The starting design is a 70-residue minibinder with three helices, and it has no reliably predicted way of sitting on its target, phosphoribosylglycinamide formyltransferase. All structures and effects on binding described here come from computation rather than experiment.

Target sequence: MPRPIKLAVLISGGGTTLKNLIDKIDAGQLNAQIVVVISNTPHAKGLRFAEEAGIEHHVLDWNRYESPEKFSQDVFALCRSKRAKLVVLAGFLKKLVIPNDFFGRVVNIHPALIPAFCGKGFYGRHVHEAVLKYGAKLSGCTVHFADNEYDHGPIILQKVVPVLDDDTPETLAARVFEAECEAYPEAIRLIAENRVEIRGRKVYIHPAESDEEEELP

Starting binder sequence: MVYNYAGRNFTDEEIEKLIREFAWYLKYDYGGDSGDTAEEIYQDAKDEIISALENGDFEFLEIFAPELFQ

Here is the predicted structure of the unmutated complex.
Amino acid sequence: MPRPIKLAVLISGGGTTLKNLIDKIDAGQLNAQIVVVISNTPHAKGLRFAEEAGIEHHVLDWNRYESPEKFSQDVFALCRSKRAKLVVLAGFLKKLVIPNDFFGRVVNIHPALIPAFCGKGFYGRHVHEAVLKYGAKLSGCTVHFADNEYDHGPIILQKVVPVLDDDTPETLAARVFEAECEAYPEAIRLIAENRVEIRGRKVYIHPAESDEEEELP
Amino acid sequence: MVYNYAGRNFTDEEIEKLIREFAWYLKYDYGGDSGDTAEEIYQDAKDEIISALENGDFEFLEIFAPELFQ
């Protein structure tokens, strides 16, 4: 078996995306190792999932830093020290200034089909409320590389869900989260398999090596 | 009532809106059944929102109520 990809997971809140990743790893459905969980606040309830799983976790308290740059320096220094190959944003709500050595190594998931319902002002409840108010019939989630602008990095993959006539923001959020629980591990797996190539704004997904090798008679 | 945080004025209603929007995020970031009560979630959200107000972290606060920062 290939070595598990080393992940640093960043959280700001309840950590349900972190919990899903832990569950997929424990079930043998994702060949990864979470080497560190980092929270920007001691109030992130998701830290309990790291503790319960025996995963090293740290609070780098945003409120004690003089700038996003200084905060980011410590975040990425910790990620380097743990040899994380990929930084996974999992409900992380603070600005990161991504250093050059982590370009293409930070991923995020957004609960809408980018470019729709993304960018400034589209977080949490506002996303699903906007979808419902517009009358969209489809929603979903988007896994993308993070850059230093909201929701603008190259898209790795998207999963579609239906919007139902009687949906509330809460029921739609739950359905989108179910899709996120499949999408994020799939994107991480593709990266771990070296199947993801960034060319400008586009991501190309290469076939698995076993699929590329044909035995000729 | 009006409160001044980091040179900006906020009404009780605006602060409560920020708390409720963040509480919604905390609730659904748990994937549903967290075991936390509505009161526990509200208090955690309130603590974070008040801390952000005191520190002038308006970029964070704008995430949850963008209309207050236009």

Each step alters the parent sequence, meaning the best design so far, and is judged against it. A change is carried forward only if it improves on that parent.

The first step is Y30E, in the binder's first helix. With the starting pose uncertain, Y30 has no contacts that can be trusted. After Y30E, the predicted affinity for the target is higher, and the change is kept. E30 hydrogen-bonds to the backbone of target G15, while its own backbone bonds to target T16. A slender polar side chain probably fits against this glycine-rich loop more easily than an aromatic ring does.

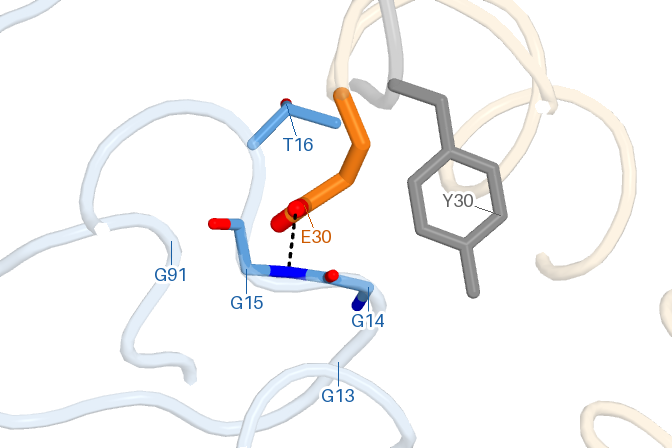
Y30E near target G13, G14, G15 and T16, with the old binder laid onto the new pose, the old side chain gray, the new one orange and target residues blue. Each close-up shows one of several predicted models, with close polar atoms joined by dashes; the text goes by what most predictions agree on, which may be fewer bonds.

Next, E30Q removes the charge from the residue that bonds to target G15 and T16. Within the binder, this change leaves the computed affinity about the same, so E30 stays. Q30 only grazes the target, at T17, I109 and others, and binder F22, W24 and D44 lose their packing on target L93, A173 and K45, respectively. These losses do not explain the even result, but the negative charge appears dispensable.

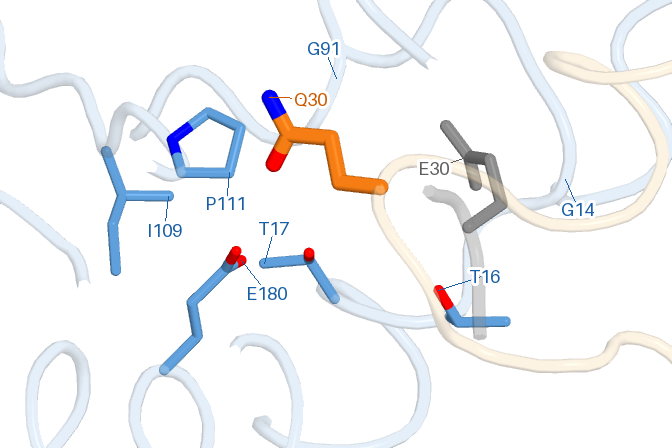
E30Q among target G14, T16, T17, I109, P111 and E180.

D57M alters a binder loop residue that packs against and hydrogen-bonds to target W62 and forms a salt bridge with target K94. Adding D57M is expected to make binding weaker, and it is discarded. The variant cannot be placed on the target with confidence. Methionine offers hydrophobic surface but lacks the carboxylate, whose polar interactions probably help to position the binder.

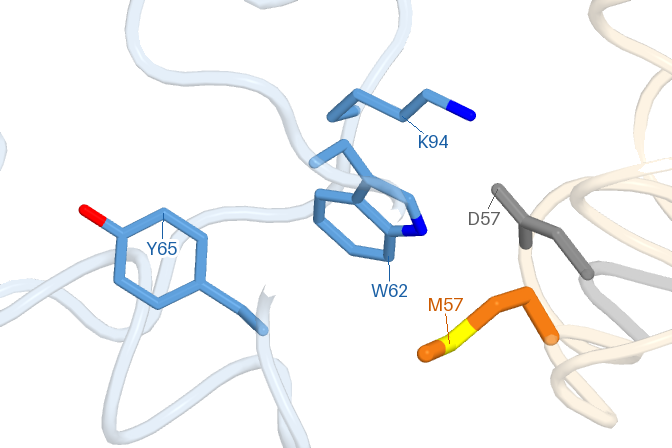
D57M beside target W62, Y65 and K94.

In the binder's third helix, I63M replaces an isoleucine that rests on target Y123. This variant is predicted to be a stronger binder and becomes the parent sequence. M63 lies against both Y123 and L93 of the target, and binder E48 gains packing on target T41. The longer, unbranched methionine seems able to span hydrophobic neighbors that the beta-branched isoleucine cannot.

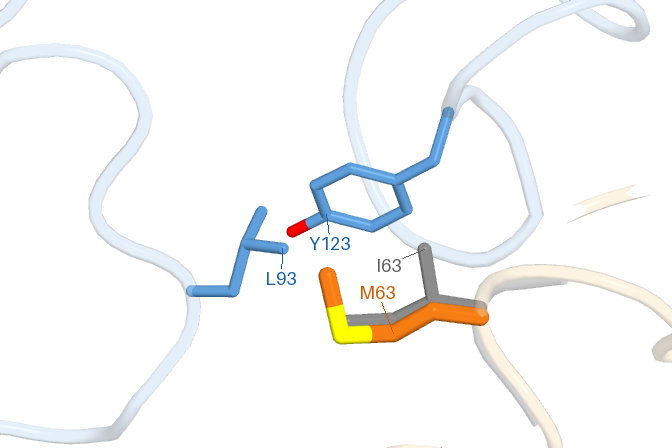
I63M with target L93 and Y123.

W24H changes a tryptophan in the binder's first helix that nestles against target G124, R125, H128, P169, E170 and A173 and hydrogen-bonds to E170. In this binder, W24H greatly reduces modelled binding, so W24 is retained. No dependable pose remains. Histidine can also donate a hydrogen bond, but its small ring probably covers too little of this broad patch.

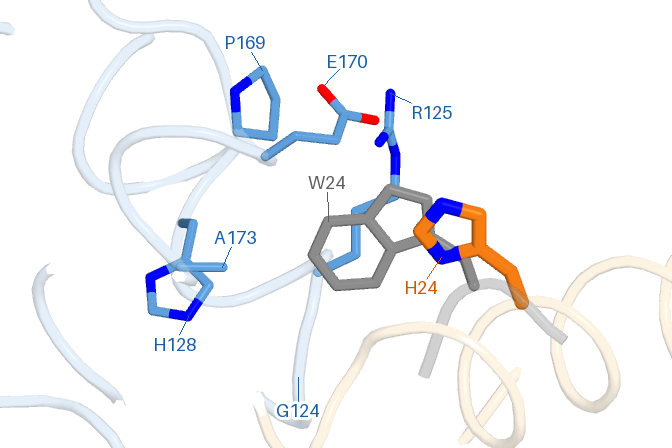
W24H among target G124, R125, H128, P169, E170 and A173.

E48D shortens a glutamate in the binder's second helix that both packs against and hydrogen-bonds to target T41. The variant's predicted grip is about as tight as before, and the parent sequence stands. D48 makes only glancing contact with target T41 and H43, which suggests that the glutamate's closer interactions contribute little overall. A hydrogen bond at an interface often just replaces one made to water.

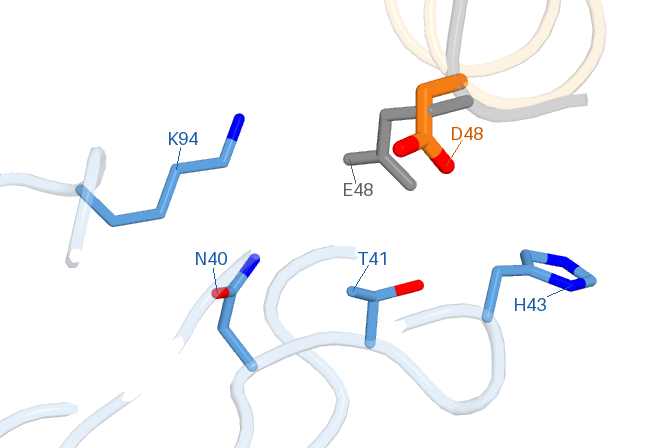
E48D near target N40, T41, H43 and K94.

G32N+M63Y pairs a change in a binder loop, where G32 brushes target F177, with one at the methionine lying on target L93 and Y123. After these changes, the computed affinity is lower, and neither is kept. The pose becomes too uncertain to assign new contacts. Tyrosine may be too bulky for the methionine's place, or asparagine may disturb the loop; the two effects cannot be separated.

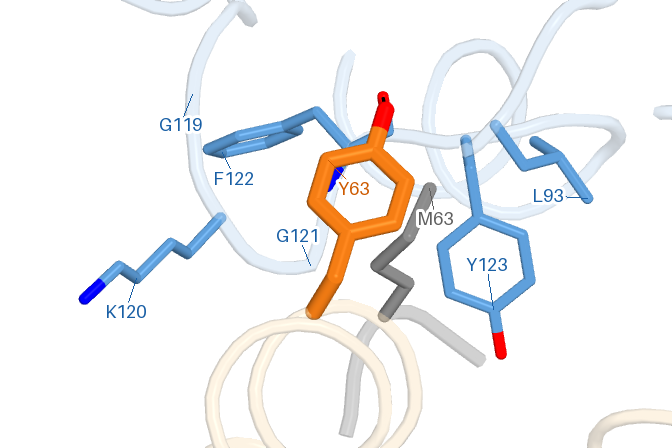
M63Y beside target L93 and the stretch from G119 to Y123.

The next step is F22H+E30R+G31D+D36N. In the parent sequence, F22 leans on target L93, while E30 packs against target G13 and makes backbone-mediated hydrogen bonds with target G14 and T16. Binder G31 lightly touches target T16 and F177, and binder D36 forms salt bridges with target K45 and R48. Together the changes decrease the binder's predicted affinity, and all are dropped.

R30 still bonds through its backbone to target T16 and packs against target G91, and D31 meets target G14. H22 and N36, however, scarcely reach the old partners. Binder E21 also loses its salt bridge to target R125, and binder D29 its hydrogen bonds to target G124 and H128. Lost packing and charge pairing plausibly outweigh the gains, though no single change can be blamed.

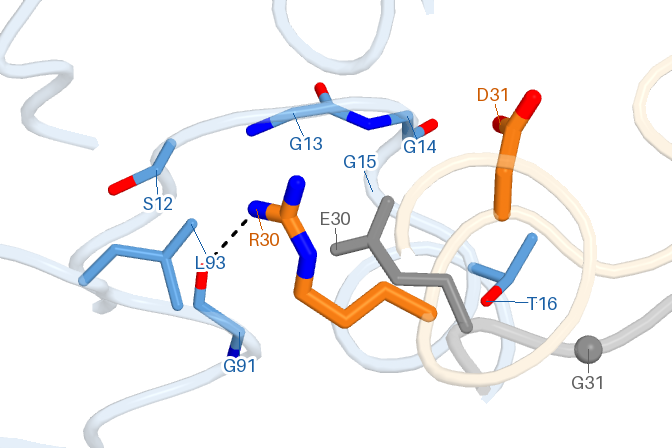
E30R+G31D alongside target S12 through T16, G91 and L93.

D29S+E62A removes two acidic side chains from the binder. D29 sits against target G124 and hydrogen-bonds to its backbone and to target H128, whereas E62 only skims target K120. Adding the pair is predicted to make binding tighter, and both enter the parent sequence. S29 has just faint contact with target G124, R125 and F177, and A62 has no persistent partner, so the contacts do not account for the gain. Relief of charge repulsion within this very acidic binder is one possibility.

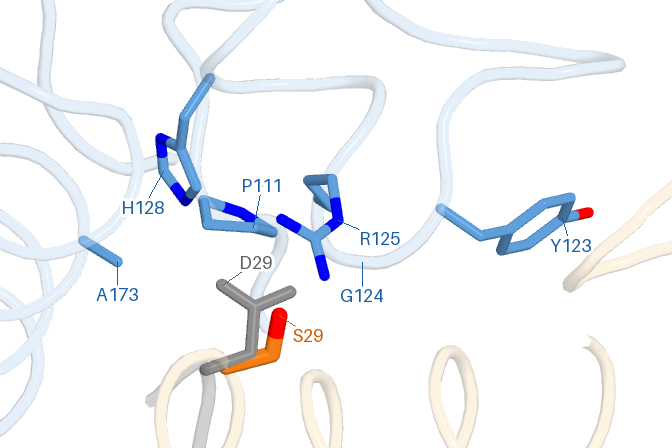
D29S near target Y123, G124, R125 and H128.

W24V+Y28R+G31D+N55F alters several parts of the interface. Binder W24 covers the patch from target G124 and R125 across to P169, E170 and A173, and binder Y28 also rests on target E170. The backbone of binder G31 bonds to target T16, and binder N55 lies against target N63. The variant is predicted to be a far weaker binder than the parent sequence and is set aside. It has no trustworthy pose. Given the result with W24H, loss of the tryptophan is a likely cause, although the other changes may contribute.

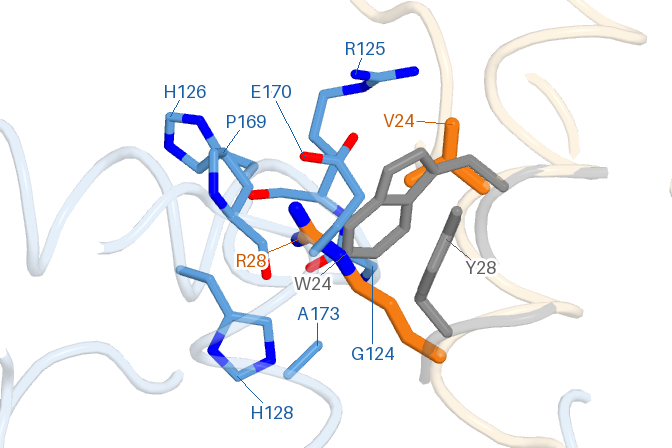
W24V+Y28R, with the variant laid onto the earlier design's pose, near target G124, R125, P169, E170 and A173.

W24Y, on its own, puts a different aromatic residue in place of the tryptophan that covers this patch and bonds to target E170. In this binder, W24Y sharply reduces computed binding and is not adopted. Y24 retains the hydrogen bond to target E170, but its packing shrinks to target R125. New contacts from binder Y25 to target G124, and from binder E30 to the backbone of target G15 and T16, do not compensate. The hydrogen bond is apparently insufficient without the broad indole surface.

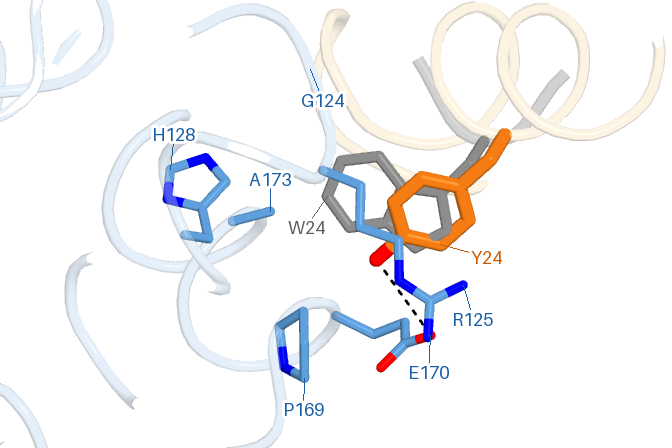
W24Y with target G124, R125, H128, P169, E170 and A173.

D47E lengthens a side chain in the binder's second helix that just reaches target H43. The variant's modelled grip is scarcely tighter or looser than before, so the change is not kept. E47 likewise only brushes the histidine. With the same charge and no closer packing, the extra methylene group seems to offer nothing.

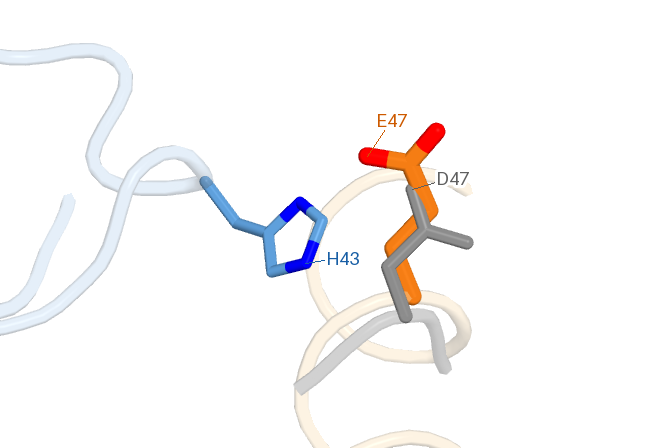
D47E next to target H43.

W24Q exchanges the binder's indole, seated between target R125 and P169 and bonded to target E170, for a flexible amide. After W24Q, the predicted affinity is much lower, and the tryptophan stays. The variant finds no well-defined position on the target. Like histidine and tyrosine, glutamine can donate a hydrogen bond, so the size and shape of the fused rings are probably what all three lack.

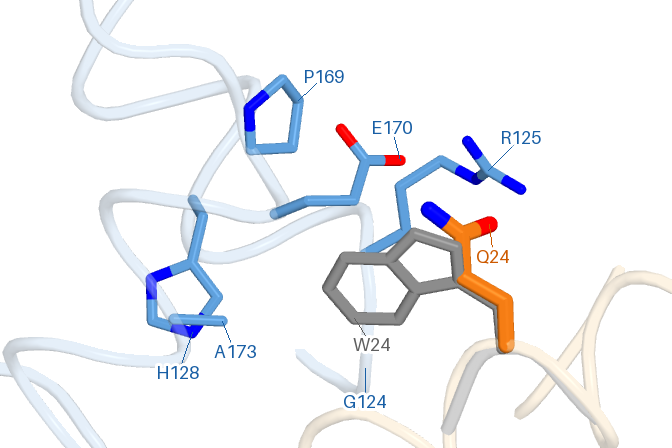
W24Q, with the variant laid onto the earlier design's pose, among target G124, R125, P169, E170 and A173.

G32A+D47P+S51D+N55H falls mainly on the binder's second helix. Beforehand, G32 and D47 make marginal contact with target F177 and H43, respectively, while S51 hydrogen-bonds to target N63 and N55 packs against it. The combination increases the binder's computed affinity and becomes the parent sequence.

P47 now packs against target H43, and A32 grazes target T16. D51 and H55 preserve the hydrogen bond and the packing at target N63. The proline ring may give the histidine a better surface to lie on, but no change is tested alone. The gain comes even though D51 sits close to the like-charged target D61 and binder S34 loses a backbone hydrogen bond to target R48.

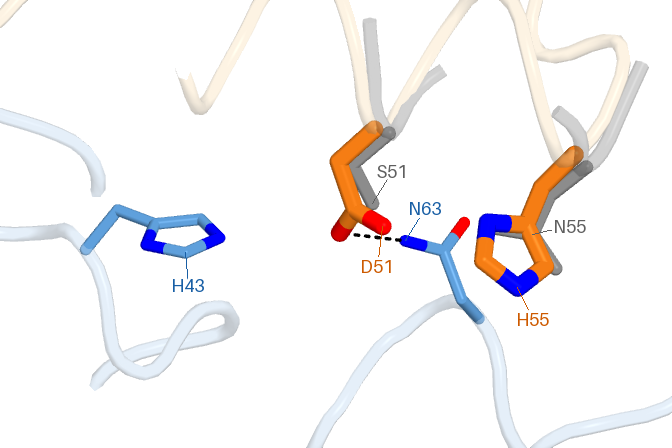
S51D+N55H beside target H43 and N63.

S34E+A52S changes a loop residue and a second-helix residue of the binder, neither in lasting contact with the target. Adding the pair is expected to make binding tighter, and both are carried forward. E34 and S52 make no stable target contact either, but binder D51 gains packing on target H43. A small adjustment of the helix could be responsible, although the contacts offer no direct explanation and neither change can be credited separately.

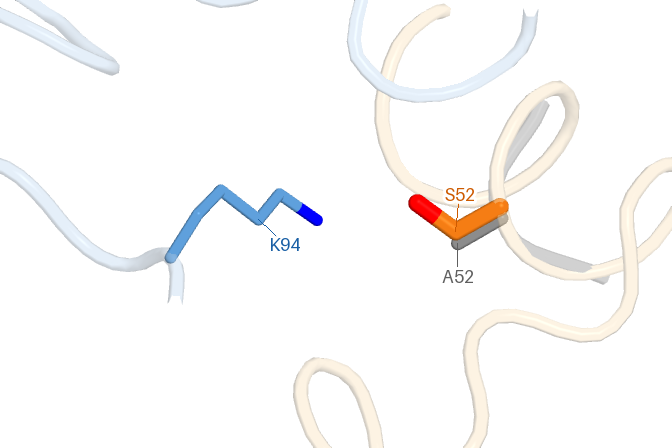
A52S shown with target K94.

E21W replaces a glutamate in the binder's first helix that forms a salt bridge with target R125. The variant's predicted grip is far looser than before, and E21 is retained. W21 lies against target H126, and binder D33 gains a salt bridge to target R48. These apparently cannot replace the charge pair, which may also hold target R125 in place against binder W24.

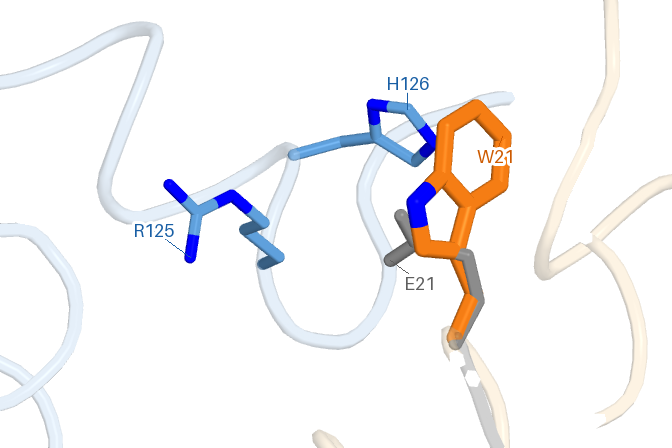
E21W beside target R125 and H126.

The best design overall carries D29S+Y30E+G32A+S34E+D47P+S51D+A52S+N55H+E62A+I63M. It is predicted to bind far better than the starting design, and its interface is modelled with confidence.

Final binder sequence: MVYNYAGRNFTDEEIEKLIREFAWYLKYSEGADEGDTAEEIYQDAKPEIIDSLEHGDFEFLAMFAPELFQ

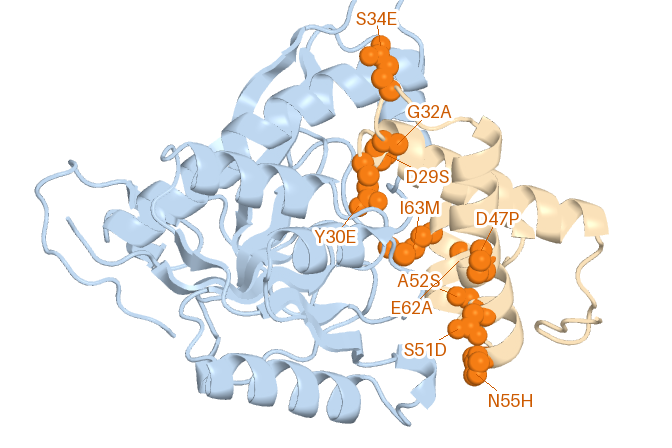
The whole final complex, with the target pale blue, the binder pale orange and the side chains that differ from the start as orange spheres.

Against this target, the predictions most clearly favor tryptophan at binder position 24, spread over target G124, R125, P169, E170 and A173, with glutamate at position 21 paired to target R125. At position 30, beside the target's glycine-rich loop, they favor a slender polar residue over tyrosine, with glutamate and glutamine serving about equally. They also favor aspartate at position 57 for target W62 and K94, and a flexible hydrophobic methionine at position 63 for target L93 and Y123.

The binder's second helix supports these anchors, with D44 on target K45, P47 on target H43, and D51 and H55 on target N63, although their individual worth is untested. Position 48 accepts either acidic residue, and replacing the acids at positions 29 and 62 with small neutral residues is favored as a pair. The changes to avoid are smaller side chains at position 24, even aromatic or hydrogen-bonding ones, and hydrophobic replacements for the salt-bridging acids at positions 21 and 57.